Side-chain replacements in an antibody Fv against an HPr domain

A leucine on one of the target's helices lay among the heavy-chain loops of the starting antibody, flanked in sequence by a valine and a serine. The target was an HPr domain-containing protein from Eubacteriales, and the binder was a 232-residue Fv. All structures and effects on binding described here came from computation, and none was measured.

Target sequence: MRSCKVQVKNPTGLHLRPAGNLCKEALKYKSMVTFNFNGGTANAKSVLSVLGACVKCGDEIELVCEGEDEEKALETLTSFIESGLGE

Starting Fv: VH: EVQLVQSGAEVKKPGSSVKVSCKASGGTYTDGAASWVRQAPGQGLEWMGGIELIVDITNYAQKFQGRVTITADESTSTAYMELSSLRSEDTAVYYCARFYWEGGILKVSWGQGTLVTVSS VL: NFMLTQPHSVSESPGKTVTISCTRSSGGKLNNLVYWYQQRPGSAPTTVIYRVDIRASGVPDRFSGSIDSSSNSASLTISGLKTEDEADYYCQSSDYITETKVFGGGTKLTVL

Residues were numbered sequentially along each chain, without an antibody numbering scheme. Each step made one replacement in the template, meaning the best design up to that point.

Step 1 was light-chain Y96V, in CDR-L3, where the tyrosine had rested against target Ser49. The modelled interface improved greatly, and the variant became the template. Valine packed against Thr41, Ala42 and Asn43 on a target strand, and a backbone hydrogen bond formed with Asn43. Elsewhere, heavy-chain Ile54 reached target Leu16 and light-chain Arg51 reached target Cys54. The short, beta-branched side chain probably let the loop settle along the strand in a way the bulky ring had not.

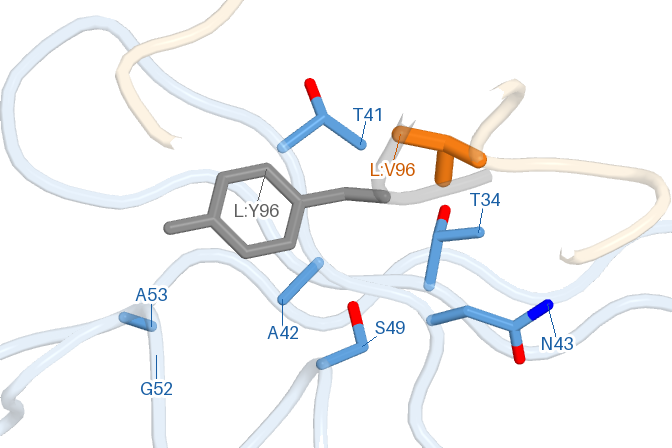
Light-chain Y96V, with the old side chain in gray, the new one in orange, and target residues including Thr41, Ala42, Asn43 and Ser49 in blue. Each close-up shows one of several predicted models, with close polar atoms joined by dashes; the text goes by what most predictions agree on, which may be fewer bonds.

Step 2, heavy-chain W101L, replaced a CDR-H3 tryptophan that lay against target His15 and Leu51. Predicted binding was about the same, so the template was kept. Leucine held Leu51 but lost His15, while light-chain Ile97 gained a backbone hydrogen bond to target Asn43. Either the His15 contact mattered little or the new bond offset its loss.

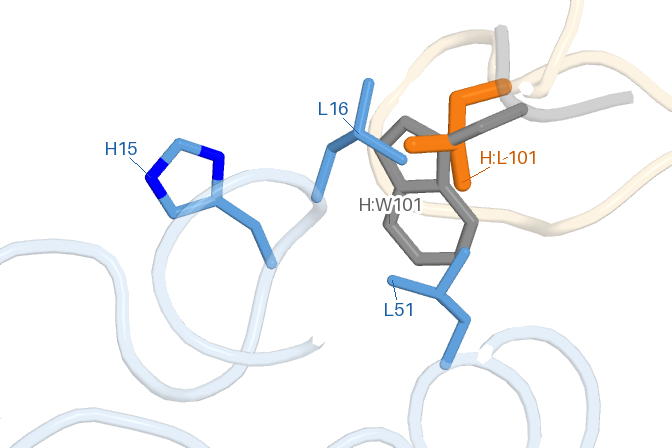
Heavy-chain W101L beside target His15, Leu16 and Leu51.

In step 3, heavy-chain I57N changed a CDR-H2 isoleucine that touched target Leu27. The modelled interface held level, and the replacement was not adopted. Asparagine still met Leu27, suggesting that this contact did not require a hydrocarbon side chain. Light-chain Ile97 again bonded to target Asn43, while light-chain Leu33 and Arg51 lost target Gly52 and Cys54, respectively.

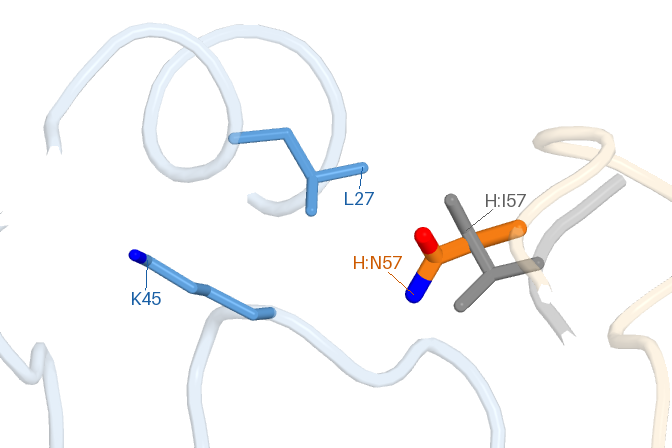
Heavy-chain I57N with target Leu27 and Lys45.

Step 4 was light-chain V96Q, at the valine lying along target Thr41, Ala42 and Asn43. This was predicted to weaken binding, and valine stayed. Glutamine gave up the strand contacts for a backbone hydrogen bond to target Ser49. Light-chain Ile97 gained its bond to target Asn43, but packing was lost between heavy-chain Phe99 and target Leu48, light-chain Arg51 and target Cys54, and light-chain Glu99 and target Asn43. The longer, polar side chain apparently fitted the strand poorly and shifted the wider interface.

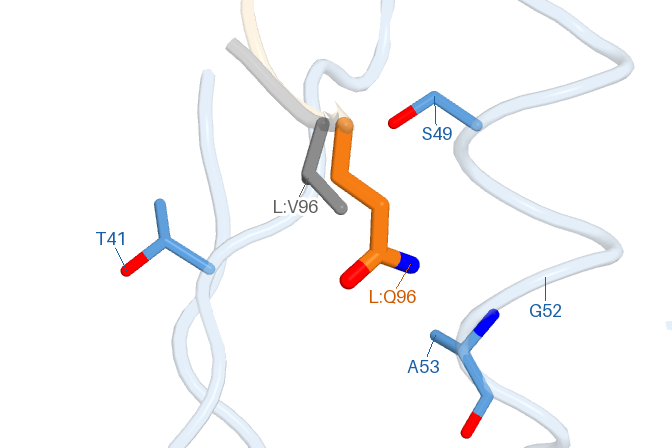
Light-chain V96Q, with the old binder laid onto the new pose, near target Thr41, Ser49, Gly52 and Ala53.

Step 5, heavy-chain A33K, altered a CDR-H1 alanine in contact with target Leu48. A large predicted loss followed, and the template was unchanged. The variant could not be placed reliably on the target, so its contacts were unknown. A long, charged lysine probably had neither room nor a polar partner where a methyl group had met the leucine.

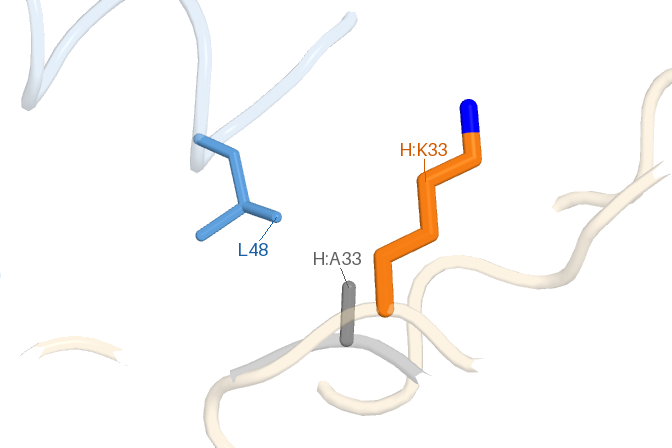
Heavy-chain A33K next to target Leu48.

Step 6 made light-chain E99N in CDR-L3. The glutamate had packed against target Asn43 and Ser46 and hydrogen-bonded to the serine. The variant was predicted to bind better and became the template. Asparagine kept the packing but lost the hydrogen bond, so the contacts did not explain the gain. One possibility was that a neutral amide cost less to withdraw from water than a carboxylate did at this position.

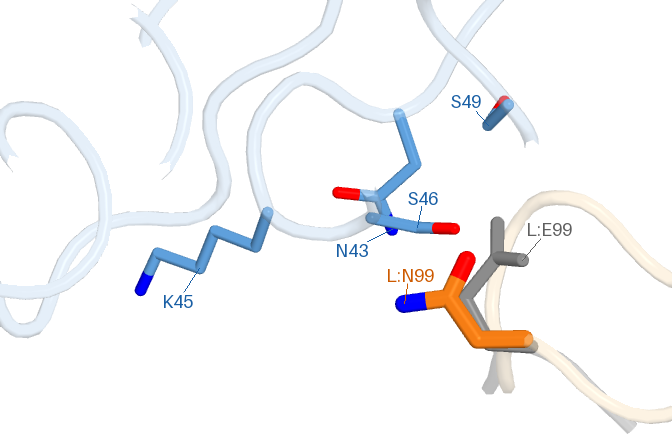
Light-chain E99N among target Asn43, Lys45, Ser46 and Ser49.

Step 7 was heavy-chain E52A, in CDR-H2. This glutamate had hydrogen-bonded to target Ser46 and the backbone of Val47, and packed against Ser46 and Leu48. The modelled interface deteriorated sharply, and glutamate was retained. No dependable bound arrangement emerged for the variant. An alanine side chain cannot accept hydrogen bonds, so the replacement had probably removed a polar anchor at the start of the target helix.

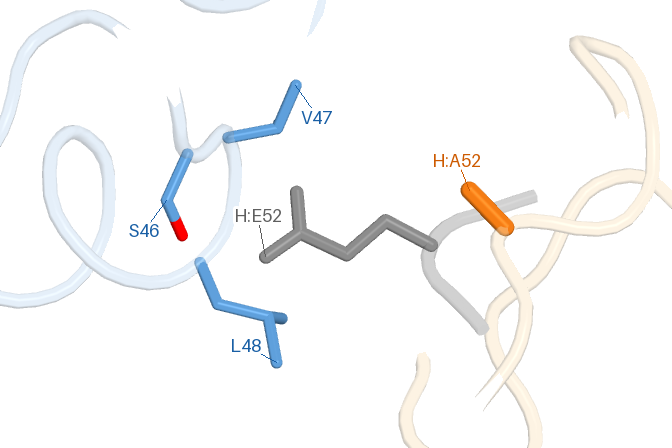
Heavy-chain E52A, with the variant laid onto the earlier design's pose, beside target Ser46, Val47 and Leu48.

In step 8, heavy-chain G32L replaced a CDR-H1 glycine that had made no consistent contact with the target. The result was a predicted gain, and the leucine was carried into the template. It packed against target Leu48, while light-chain Asn99 lost touch with target Ser46. Fuller hydrophobic cover of Leu48 was the likely benefit, although replacing a flexible glycine may also have steadied the loop.

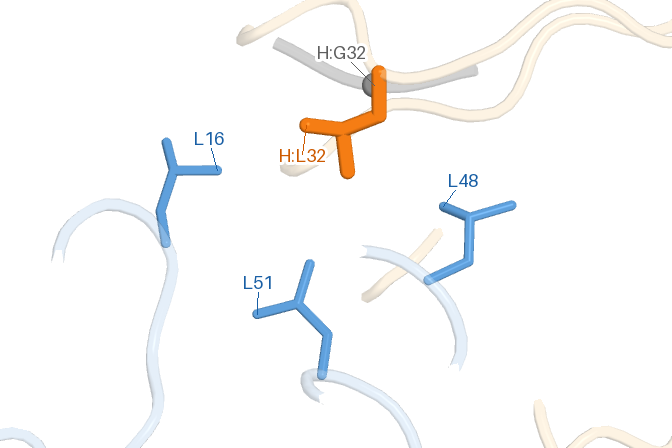
Heavy-chain G32L with target Leu16, Leu48 and Leu51.

Step 9, heavy-chain T30V, changed a CDR-H1 threonine resting on target Leu16. There was no clear predicted gain or loss, and threonine stayed. Valine made the same contact. The two side chains have nearly the same shape, which seemed to matter more here than the presence of a hydroxyl.

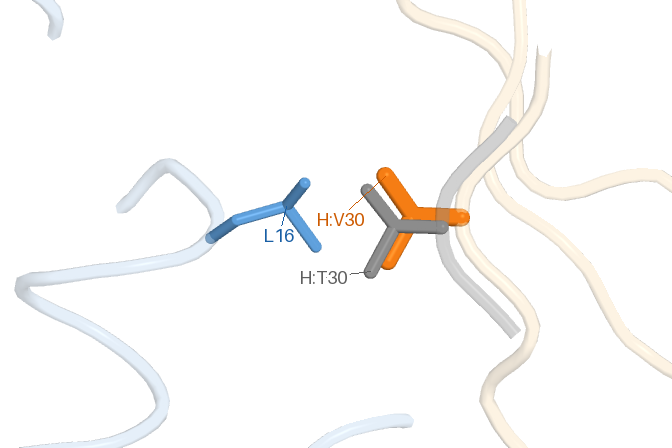
Heavy-chain T30V beside target Leu16.

Step 10 was light-chain K101W, at a CDR-L3 lysine that only grazed target Leu48. The variant was predicted to bind about as well as the template and was set aside. Tryptophan also made only glancing contact with Leu48. The position probably lay too far toward the margin for charge or bulk to count.

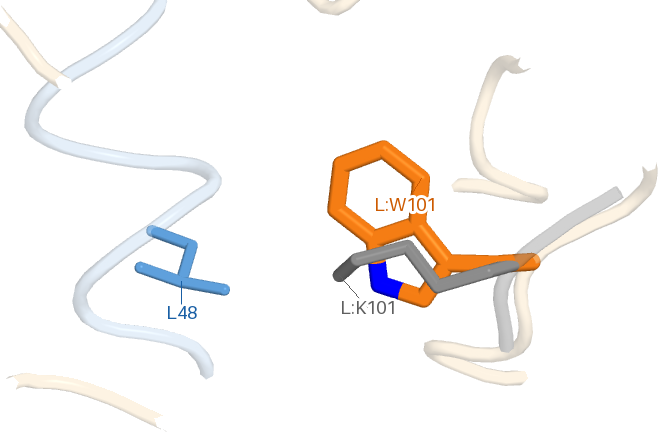
Light-chain K101W near target Leu48.

Step 11, light-chain V96L, returned to the valine that packed along target Thr41 to Asn43 and had a backbone hydrogen bond to Asn43. The variant was predicted to bind worse, so valine remained. Leucine kept Thr41 and Ala42 and touched target Ser49, but lost Asn43 altogether. Light-chain Arg51 also left target Cys54, and light-chain Ile97 left target Met32. Tyrosine, glutamine and leucine had all engaged Ser49 and missed Asn43, suggesting that this position needed a compact shape and that hydrophobicity alone was insufficient.

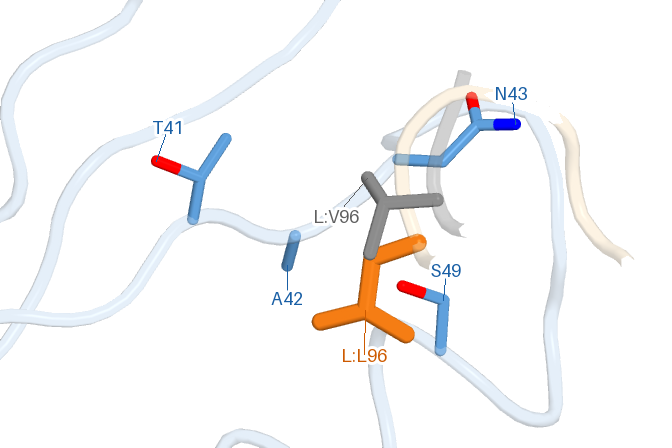
Light-chain V96L with target Thr41, Ala42, Asn43 and Ser49.

In step 12, heavy-chain E52S replaced the glutamate that bonded to target Ser46 and the Val47 backbone. This was predicted to weaken binding greatly and was not kept. Serine had no lasting contact with the target, and light-chain Val96 lost target Thr41. Although a hydroxyl can form hydrogen bonds, this side chain was probably too short to span the gap.

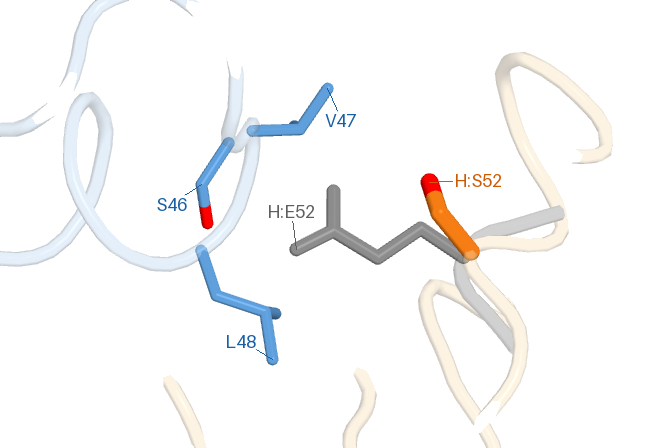
Heavy-chain E52S near target Ser46, Val47 and Leu48.

Step 13 was heavy-chain F99Y, at a CDR-H3 phenylalanine lying against target Leu48. The modelled interface was essentially unchanged, and the template stood. Tyrosine met Leu48 as well. The shared ring presumably supplied the packing, with the added hydroxyl tolerated but of no evident use.

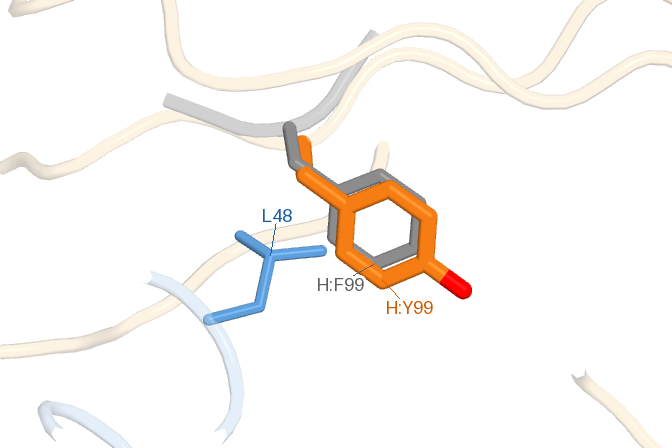
Heavy-chain F99Y next to target Leu48.

Step 14, heavy-chain E52D, shortened the glutamate that engaged target Ser46, Val47 and Leu48 by one methylene. It brought a predicted loss, milder than those with alanine or serine, and glutamate stayed. Aspartate preserved the hydrogen bond to the Val47 backbone but lost the Ser46 bond and the packing against Ser46 and Leu48. The carboxylate appeared to do part of the work, with the rest depending on glutamate's reach.

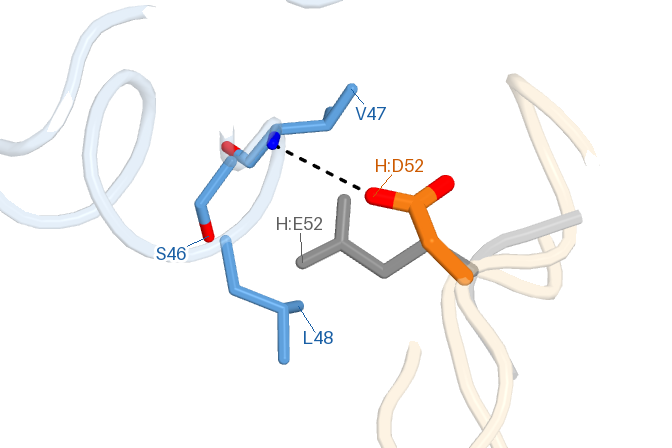
Heavy-chain E52D beside target Ser46, Val47 and Leu48.

In step 15, light-chain I97V trimmed a CDR-L3 isoleucine that touched Met32 on a target strand. Predicted binding hardly moved, and isoleucine was retained. Valine still reached Met32, so the extra carbon seemed dispensable.

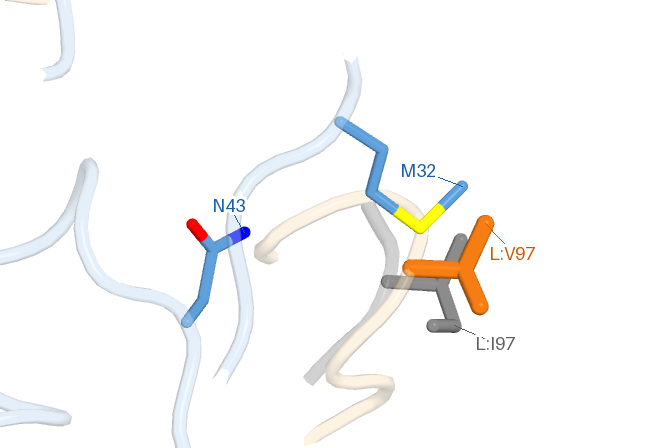
Light-chain I97V with target Met32 and Asn43.

Step 16 was heavy-chain W101M. In this template the tryptophan lay against target His15, Leu16 and Leu51. The replacement was predicted neither to strengthen nor to weaken binding appreciably, and it was not adopted. Methionine kept His15 and Leu51 but lost Leu16. Together with the earlier leucine variant, this suggested that a sizeable hydrophobic side chain reaching Leu51 was enough.

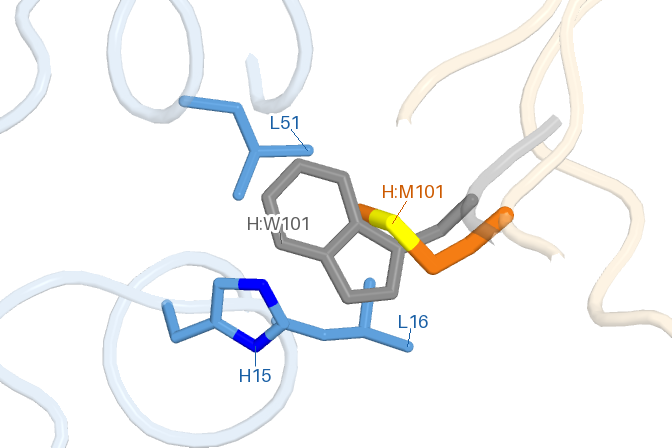
Heavy-chain W101M among target His15, Leu16 and Leu51.

Step 17, heavy-chain E52I, put a branched hydrocarbon in place of the glutamate that bonded to target Ser46 and Val47 and touched Leu48. The modelled interface deteriorated severely, and the template was kept. The variant had no trustworthy placement from which to read contacts. Hydrophobic bulk near Leu48 apparently could not stand in for a carboxylate and its hydrogen bonds.

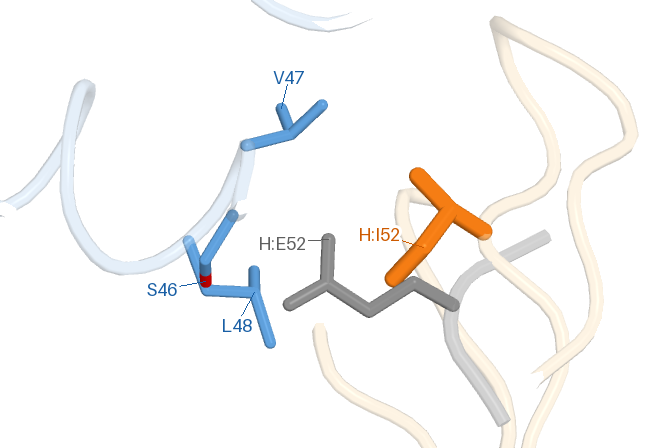
Heavy-chain E52I with target Ser46, Val47 and Leu48.

The best design overall was the template from step 8, carrying light-chain Y96V, light-chain E99N and heavy-chain G32L. It was predicted to bind far better than the starting Fv, and its interface was modelled with confidence.

Final Fv: VH: EVQLVQSGAEVKKPGSSVKVSCKASGGTYTDLAASWVRQAPGQGLEWMGGIELIVDITNYAQKFQGRVTITADESTSTAYMELSSLRSEDTAVYYCARFYWEGGILKVSWGQGTLVTVSS VL: NFMLTQPHSVSESPGKTVTISCTRSSGGKLNNLVYWYQQRPGSAPTTVIYRVDIRASGVPDRFSGSIDSSSNSASLTISGLKTEDEADYYCQSSDVITNTKVFGGGTKLTVL

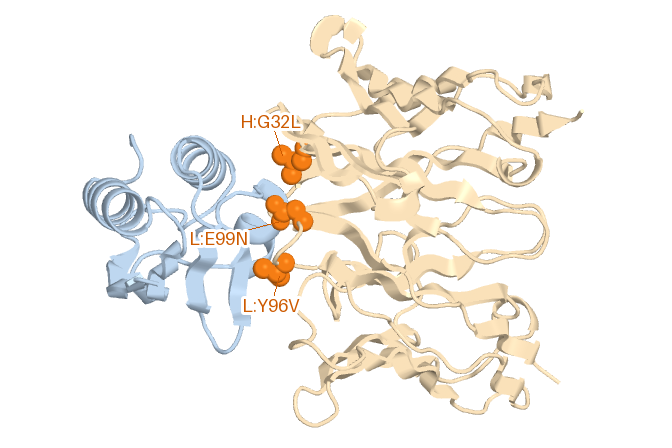
The whole final complex, with the target in pale blue, the binder in pale orange, and the side chains that differ from the start as orange spheres.

Against this target, the predictions favored a polar anchor beside a well-covered hydrophobic patch. The anchor was heavy-chain Glu52, whose carboxylate reached both target Ser46 and the Val47 backbone. The patch centered on target Leu48, enclosed by heavy-chain Leu32, Ala33, Phe99 and Leu106. Among those heavy-chain positions, leucine was preferred to glycine at 32, the small alanine suited 33, and either phenylalanine or tyrosine served at 99.

On the light chain, the predictions favored compact valine at 96, lying along target Thr41 to Asn43 with a backbone hydrogen bond. They also preferred asparagine to glutamate at light-chain 99, for reasons the contacts left unclear. Heavy-chain 101 accepted tryptophan, leucine or methionine over target Leu51, and heavy-chain 30 and 57 and light-chain 97 and 101 each tolerated the one alternative tried. Heavy-chain Ile54 and Val55 added hydrophobic packing around target Val47 but, like heavy-chain Leu106, were never varied.

The choices to avoid, by these predictions, were a shorter or nonpolar residue at heavy-chain 52, a long charged residue at heavy-chain 33, and a side chain larger than valine at light-chain 96.